User: My starting design is an antibody Fv against a MarR family transcriptional regulator from Escherichia.

Target: MISKAWNVKLNSPIQKLVLMALAEKADNKGRVHDASRKEVAAMCELPVHTVHDAFAALMDKGFVCRLDAFSDVYVVMLPEG

Starting design: VH: EVQLEQSGAELMKPGASVKISCKATGYNSDFDIAEWIKQRPGHSLEWIGEIDLEDSDTYYNEKVKGKVTFTADASSNTAYMQLSSLTSEDSAVYYCARHIDTNTYWGQGTTLTVSS VL: DIELTQSPATLSVTPGDSVSLSCRASQSVLDALHWYQQKSHESPRLLIKYATQLMSGIPSRFSGSGSGTDFTLSINSVETEDFGVYFCQQMAQKPYTFGGGTKLDIK

Structure prediction before any mutation:
């Protein structure tokens, strides 16, 4: 996950940093079970709403999605290299 | 549609305290951060601090520590800012800005006048 | 605290002119730089967030560029409704400071 995440072109250092934090937390299937905005903000040393906005942007770009509508489990979606 | 309403203008004496409210309606989101901004006439905007409406977690600009207290009522979607020990330097327009989901909304401002 | 320096302080233009407003940070704010327009007796209006992202409902003649320490708000073909004061704000590090503003006046 980490190596592929470094290759993603986002044109945003904030979105890249948040993607890297999610990739670090992801399991071998790309699932992030504890994607708390506050925990990710602490990892990135960014404000919580900045991380919240970055999540939304990554989801709009297709690099992150929810596993289902009723869970807080997210999936990191990286292109095949 | 999100609408913000701040409480009305206040005329206060030095040494008093005042509480300004900022109510939001027309949204359905768990992510809501209220920020407070001061603007004195002819001056730029000064960030005072913020409160998370979900858990009442707060952050104050060090320059206003001891002057300002934030509270929130999540059930009514209302954020409050209390200013204590008012002086003429507290005379300003105070804005509430709400970061709701990924959008930012600004209240109409509350004018505070402190005069002897 | 991160200091934001806006230049010029005042810019006088004729409608139809294209203009660029500068905001420079005292240290990197990454792309966490937002632009506001404030007209007389009104609250600020968010134009651009994260340096380049135009907000819904804002005319496409507005655009933003830059990252790190140097940022630019551009208005292509200024219209009469664009006159007012423009502020930048950084939200990389608390306190979330504002620049001193650039006043856009009709010439």
């Amino acid at each position: 996950m980490i190596s592929k995440a470094w290759n993603v072109k986002l044109n945003s250092p904030i979105q890249k940093l948040v993607l890297m934090a999610l990739a670090e937390k992801a399991d071998n299937k790309g699932r992030v079970h504890d994607a708390s905005r506050k925990e990710v903000a602490a990892m990135c040393e960014l404000p919580v709403h900045t991380v919240h906005d970055a999540f939304a942007a990554l989801m709009d770009k297709g690099f992150v999605c929810r596993l289902d509508a009723f869970s807080d489990v997210y999936v990191v979606m990286l292109p095949e290299g | 549609e999100v609408q913000l309403e701040q409480s009305g203008a206040e005329l206060m004496k030095p040494g008093a305290s005042v509480k300004i409210s900022c109510k939001a309606t027309g949204y359905n989101s768990d992510f809501d951060i209220a920020e407070w901004i001061k603007q004195r006439p002819g001056h730029s905007l000064e960030w005072i601090g913020e409160i998370d409406l979900e858990d009442s977690d707060t952050y104050y600009n060090e320059k206003v520590k001891g002057k300002v207290t934030f509270t929130a009522d999540a059930s009514s979607n209302t954020a409050y800012m209390q200013l204590s020990s008012l002086t003429s330097e507290d005379s300003a327009v105070y804005y509430c800005a709400r970061h709701i989901d990924t959008n930012t909304y600004w209240g109409q401002g509350t004018t505070l006048t402190v005069s002897s | 605290d991160i200091e934001l320096t806006q230049s010029p302080a005042t810019l006088s233009v004729t409608p139809g002119d294209s203009v660029s407003l500068s905001c420079r940070a005292s240290q990197s704010v990454l792309d966490a730089l937002h632009w506001y327009q404030q007209k007389s007796h009104e609250s600020p209006r968010l134009l651009i967030k994260y340096a380049t992202q135009l907000m819904s409902g804002i005319p496409s003649r507005f655009s933003g560029s830059g990252s790190g320490t140097d940022f630019t708000l551009s208005i292509n073909s200024v219209e009469t409704e664009d006159f007012g004061v423009y502020f930048c704000q950084q939200m990389a590090q608390k306190p979330y400071t504002f620049g001193g503003g650039t006043k856009l006046d009709i010439k």

How does it sit?

Advisor: All structures and effects here are computed, not measured, and come from a model's assessment of the predicted interface. Binder residues carry H: or L: for the heavy or light chain, target residues have no prefix, and numbering is sequential along each chain.

The Fv gathers around the helix bearing H49. H:F31 lies against V48, H49 and H52, L:M91 against H49, and L:Y96 against P47 and H49. H:D101 hydrogen-bonds to H52, and L:Y50 to D53. On the flanks, H:D52 and H:D55 form salt bridges with K38, while L:L30 and L:D31 cover P13 and I14.

User: What happens in the first trial, H:E54Q/L:Y96L?

Advisor: Predicted affinity increases greatly, making this the working design. H:54 has no stable contact either way. The leucine only grazes P47 and H49, but H:H99 now meets H49, L:K94 meets P47, and the L:M91 backbone bonds to T50. Removing the bulky ring may let these neighbours approach, though the two mutations are not separated here.

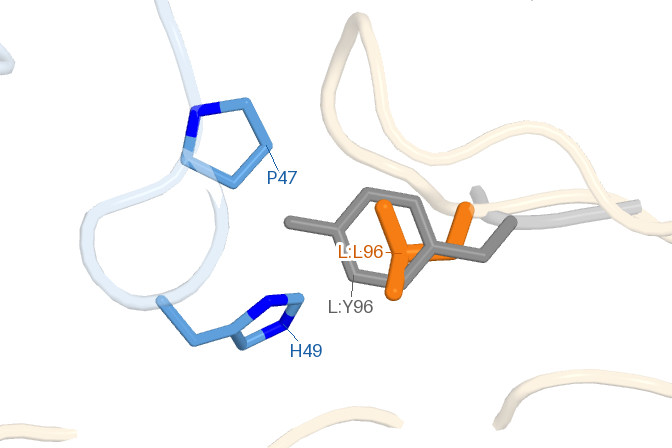
L:Y96L beside P47 and H49, with the old side chain gray, the new one orange and target residues blue. Only one of the repeated predictions is pictured each time, with dashes for its possible hydrogen bonds; the text goes by what most predictions agree on, which may be fewer bonds.

User: And H:N28T/L:M91L?

Advisor: The pair is predicted to be harmless but no improvement, so the working design stands. H:28 stays off the target, and leucine preserves methionine's H49 packing and backbone bond to T50.

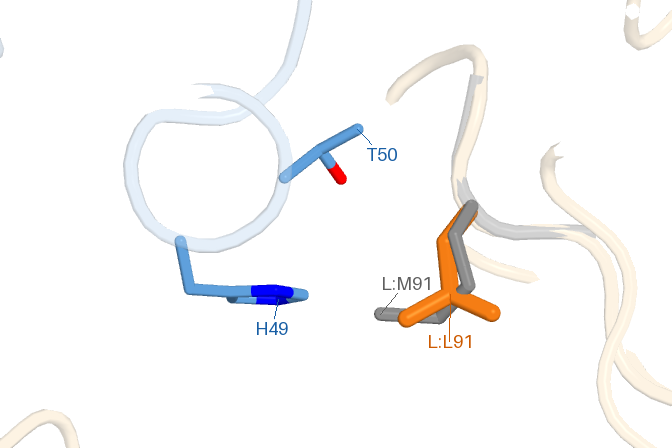
L:M91L beside H49 and T50.

User: What about H:I33V/L:L96S?

Advisor: It comes out far behind in the prediction. Both shorter side chains lose their light contacts, H:33 with V48 and H49, L:96 with P47 and H49. The H:D101 bond to H52 also goes. The surface around H49 is probably left underfilled.

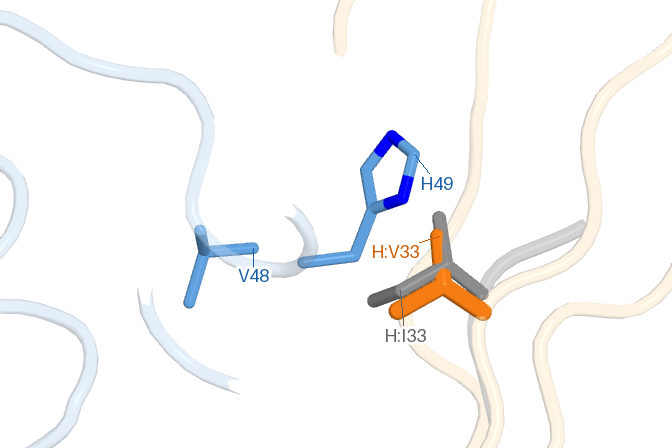
H:I33V near V48 and H49.

User: How does H:F31Y/L:A92V fare?

Advisor: Predicted affinity decreases. The tyrosine bonds to the H49 backbone but leaves V48, and H:D101 now holds H52 through its backbone instead of its side chain. L:92 still just brushes E45, L46 and P47. An added hydrogen bond need not be a net gain.

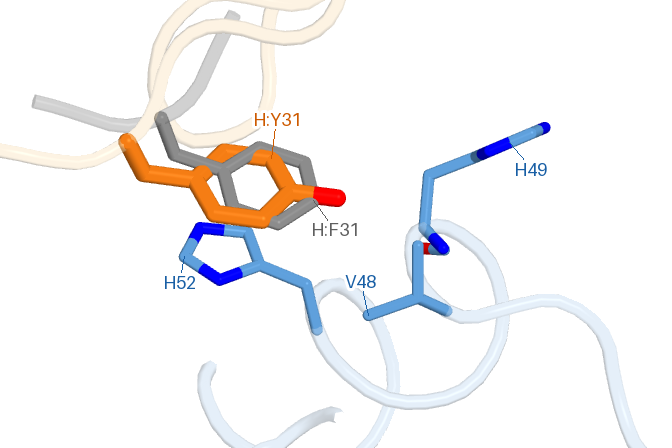
H:F31Y with V48, H49 and H52.

User: And H:D101Y/L:L30K?

Advisor: This is expected to reduce affinity sharply. Tyrosine replaces aspartate's side-chain bond to H52 with packing and a backbone bond. Lysine still lies on P13 and I14, a nonpolar patch that may suit its charge poorly. Either could be responsible.

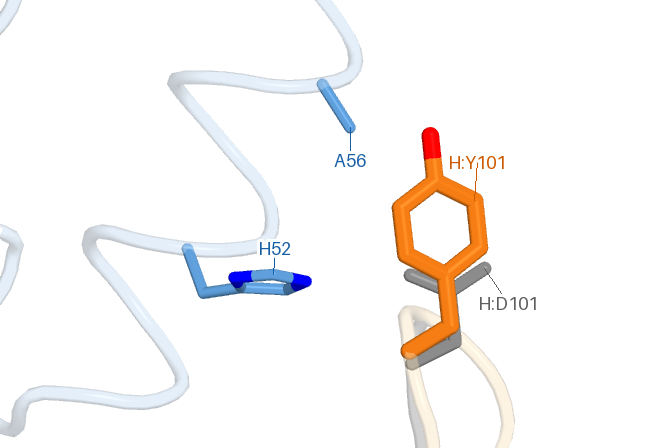
H:D101Y near H52 and A56.

User: What does L:M91V/L:K94V do?

Advisor: It comes out ahead in the prediction and becomes the working design. The valines keep the old contacts, L:91 with H49 and T50, L:94 with P47, but the pose shifts. H:D30 gains a salt bridge to R66 and contact with F70, H:F31 moves from V48 and H49 to F55, and H:D52 releases K38. The compact side chains may permit this reseating.

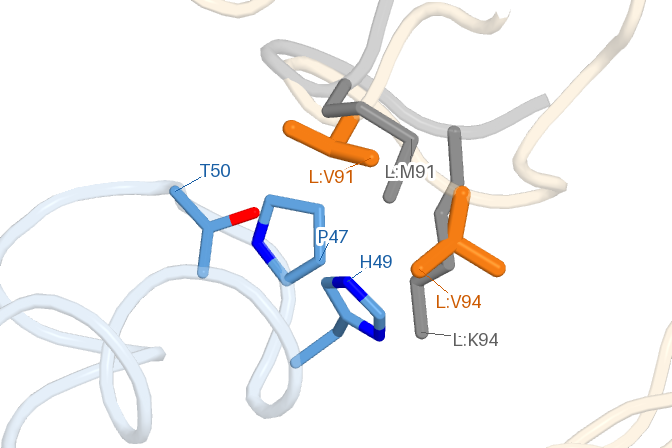
L:M91V/L:K94V against P47, H49 and T50.

User: Next, L:D31L/L:A92F?

Advisor: These mutations are predicted to be very harmful. L:31 leaves P13 and scarcely reaches N11, while phenylalanine presses on L46, which alanine only skimmed. The pose shifts back toward its earlier contacts, losing those with R66, F70 and F55, perhaps because the ring needs room.

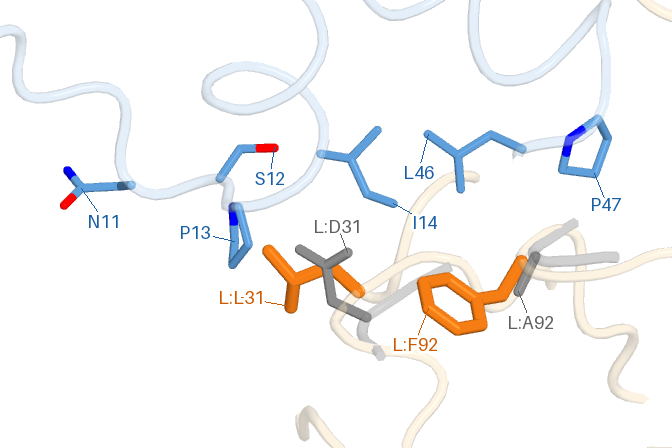
L:D31L/L:A92F near N11, P13, L46 and P47.

User: And L:H34Y/L:Y50D?

Advisor: Predicted affinity decreases steeply. L:Y34 gains a hydrogen bond to D53, but L:50 loses its own, along with its packing against I14, T50 and D53. The new aspartate also sits close to D53, where the like charges probably repel.

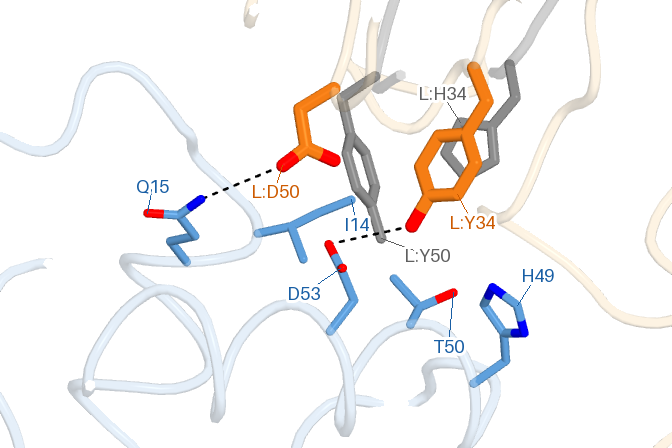
L:H34Y/L:Y50D around I14, H49, T50 and D53.

User: What about H:D52A/L:K49V?

Advisor: It falls far behind in the prediction. In the working design, H:D52 forms a salt bridge with R37, and the framework residue L:K49 forms one with D53. Removing both charges plausibly explains the result, but the variant cannot be placed reliably, so its contacts are unknown.

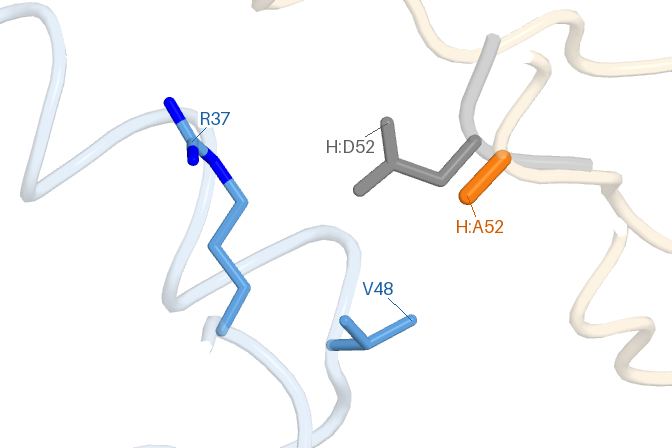
H:D52A near R37 and V48.

User: How about H:I100L/H:T102G?

Advisor: Predicted affinity decreases greatly. H:100 makes no lasting contact in either form. Glycine gives up threonine's packing on A56 and D60 and may loosen the loop. The pose shifts, taking H:F31 off F55 and A56.

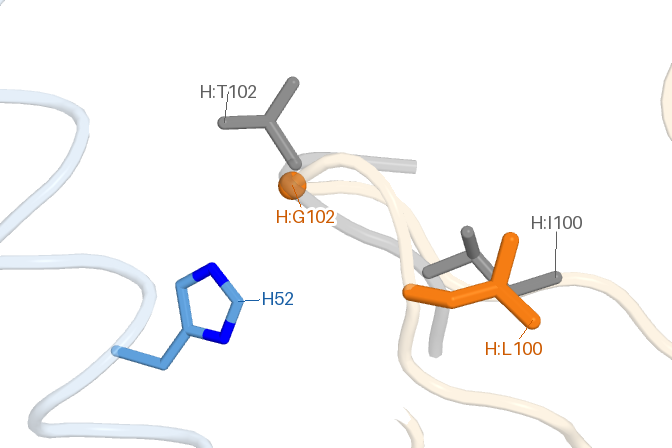
H:I100L/H:T102G near H52, with the old binder laid onto the new pose.

User: And H:I33T/L:L96E?

Advisor: The pair is predicted to be very harmful. H:33 loses its packing on H52. Glutamate keeps P47 and hydrogen-bonds to H49, but partly burying a charge may cost more than that bond returns.

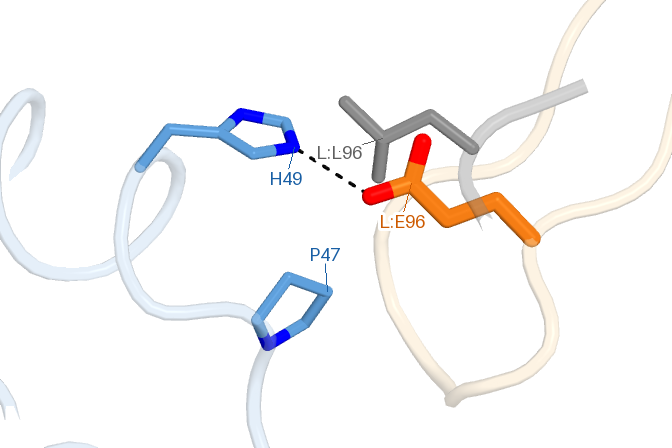
L:L96E beside P47 and H49.

User: What does the reversion H:Q54E do alone?

Advisor: Predicted affinity is about unchanged, so glutamine stays. Its hydrogen bond to R37 gives way to salt bridges with R37 and R66 and a bond to Y74. The cost of stripping water from the charge may offset these. This also hints that L:Y96L drove the first trial's gain, although the pose has since changed.

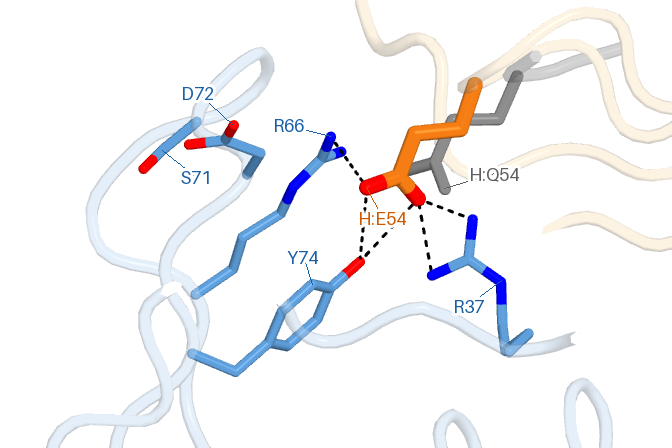
H:Q54E among R37, R66 and Y74.

User: And L:V91T?

Advisor: It is expected to reduce affinity. Threonine keeps the H49 and T50 contacts, while H:T102 slips off A56 and L:Y50 off T50. Since threonine is shaped like valine, the site seems to prefer a methyl to a hydroxyl.

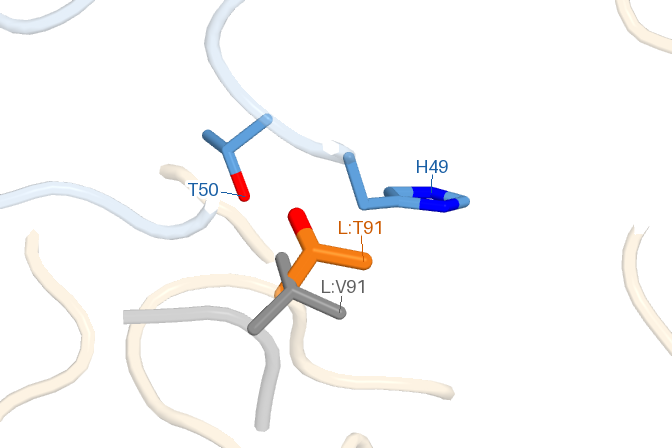
L:V91T beside H49 and T50.

User: What about H:F31I?

Advisor: That comes out behind in the prediction. Phenylalanine spans R37, H52, F55, A56 and M59, whereas isoleucine reaches only F55 and A56. The H:D52 bridge to R37 is lost too. This broad patch appears to need the ring's reach.

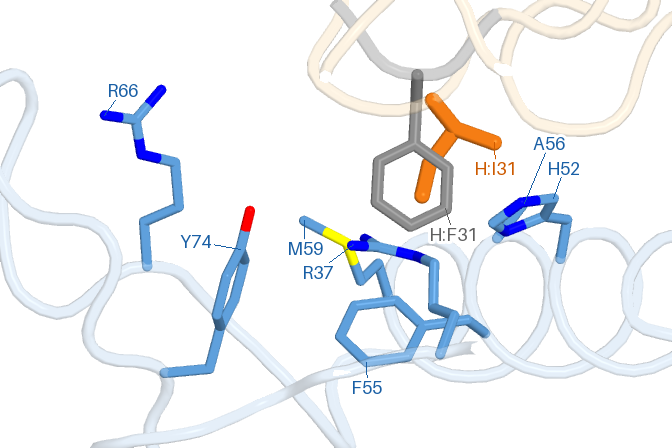
H:F31I among R37, H52, F55, A56 and M59.

User: And H:Q54E/L:V91A?

Advisor: Predicted affinity decreases sharply. Glutamate again pairs with R37 and R66, while alanine keeps the backbone bond to T50 but loses H49. Because H:Q54E alone is neutral, the shortened L:91 is the likely cause.

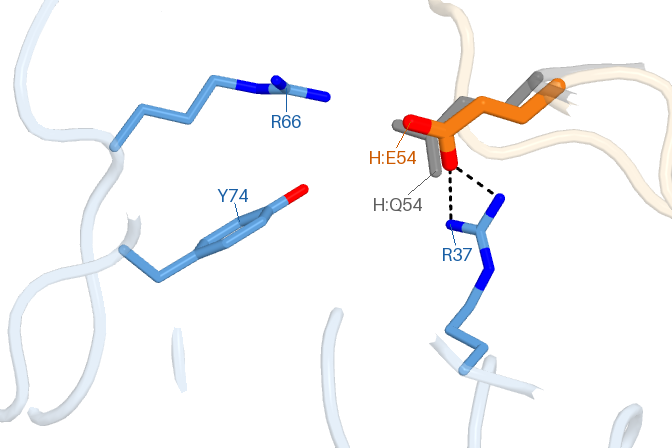
H:Q54E with R37, R66 and Y74.

User: How does H:D32E fare?

Advisor: It is predicted to be helpful and joins the working design. Both side chains merely graze H52, so the contacts do not explain the gain.

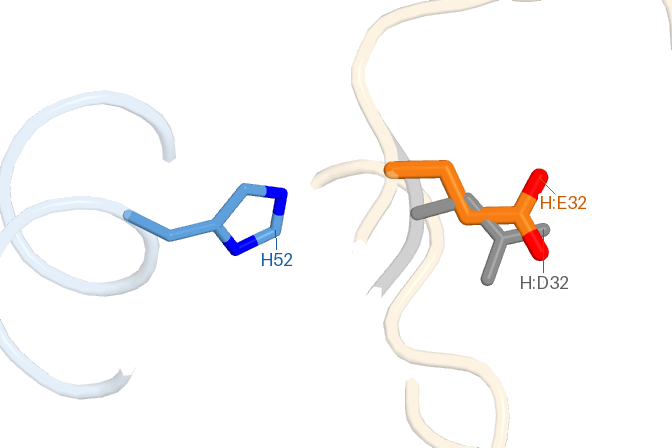
H:D32E near H52.

User: And L:L96A?

Advisor: It is expected to reduce affinity greatly. Leucine now rests on P47 and H49, while alanine loses P47 and hardly reaches H49. H:E50 also loses its bond to the H49 backbone. Alongside the tyrosine, serine and glutamate variants, this suggests a space best filled by a medium-sized nonpolar side chain.

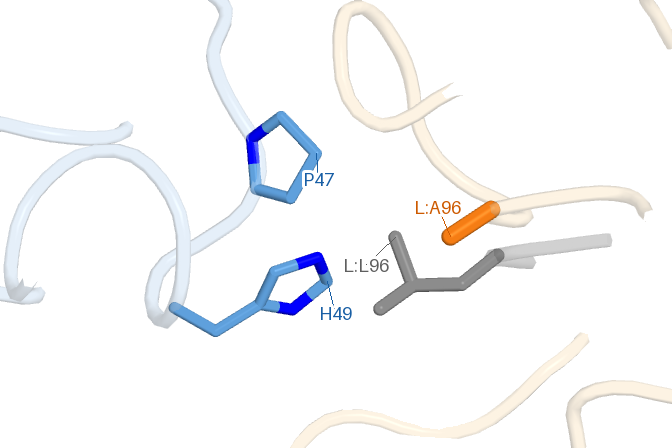
L:L96A beside P47 and H49.

User: Which design is best overall?

Advisor: The one carrying H:D32E/H:E54Q/L:M91V/L:K94V/L:Y96L, which comes out far ahead of the start in the prediction and has a confidently modelled interface.

Final design: VH: EVQLEQSGAELMKPGASVKISCKATGYNSDFEIAEWIKQRPGHSLEWIGEIDLQDSDTYYNEKVKGKVTFTADASSNTAYMQLSSLTSEDSAVYYCARHIDTNTYWGQGTTLTVSS VL: DIELTQSPATLSVTPGDSVSLSCRASQSVLDALHWYQQKSHESPRLLIKYATQLMSGIPSRFSGSGSGTDFTLSINSVETEDFGVYFCQQVAQVPLTFGGGTKLDIK

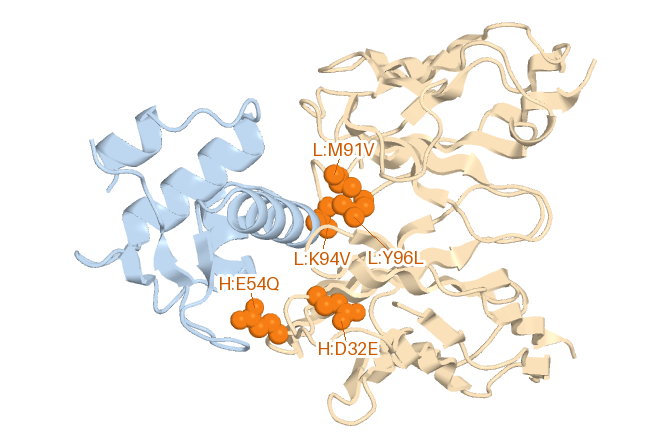
The whole final complex, target pale blue and binder pale orange, with side chains that differ from the start as orange spheres.

User: What does this target want from a binder?

Advisor: The predictions favor closely fitted nonpolar side chains around P47 and H49: valine at L:91 and leucine at L:96, accompanied by L:V94, whose own contribution is not isolated. H:I33, H:E50 and H:H99 also surround H49. Further along the helix, they favor phenylalanine at H:31 over H52, F55, A56 and M59, with H:T102 on A56 and D60. Glutamate is preferred to aspartate at H:32, for no evident reason.

Charged target residues have complementary partners in the favored design. H:D52 and H:D55 pair with R37, H:D30 with R66, and L:K49 and L:Y50 with D53. H:54 accepts glutamine or glutamate.

The predictions argue against tiny or polar side chains at L:91 and L:96 and against losing the H:31 ring. Paired mutations also caution against an acid beside D53, glycine at H:102, and removing the salt bridges of H:D52 and L:K49. Above all, they favor keeping snug packing over trading it for another hydrogen bond.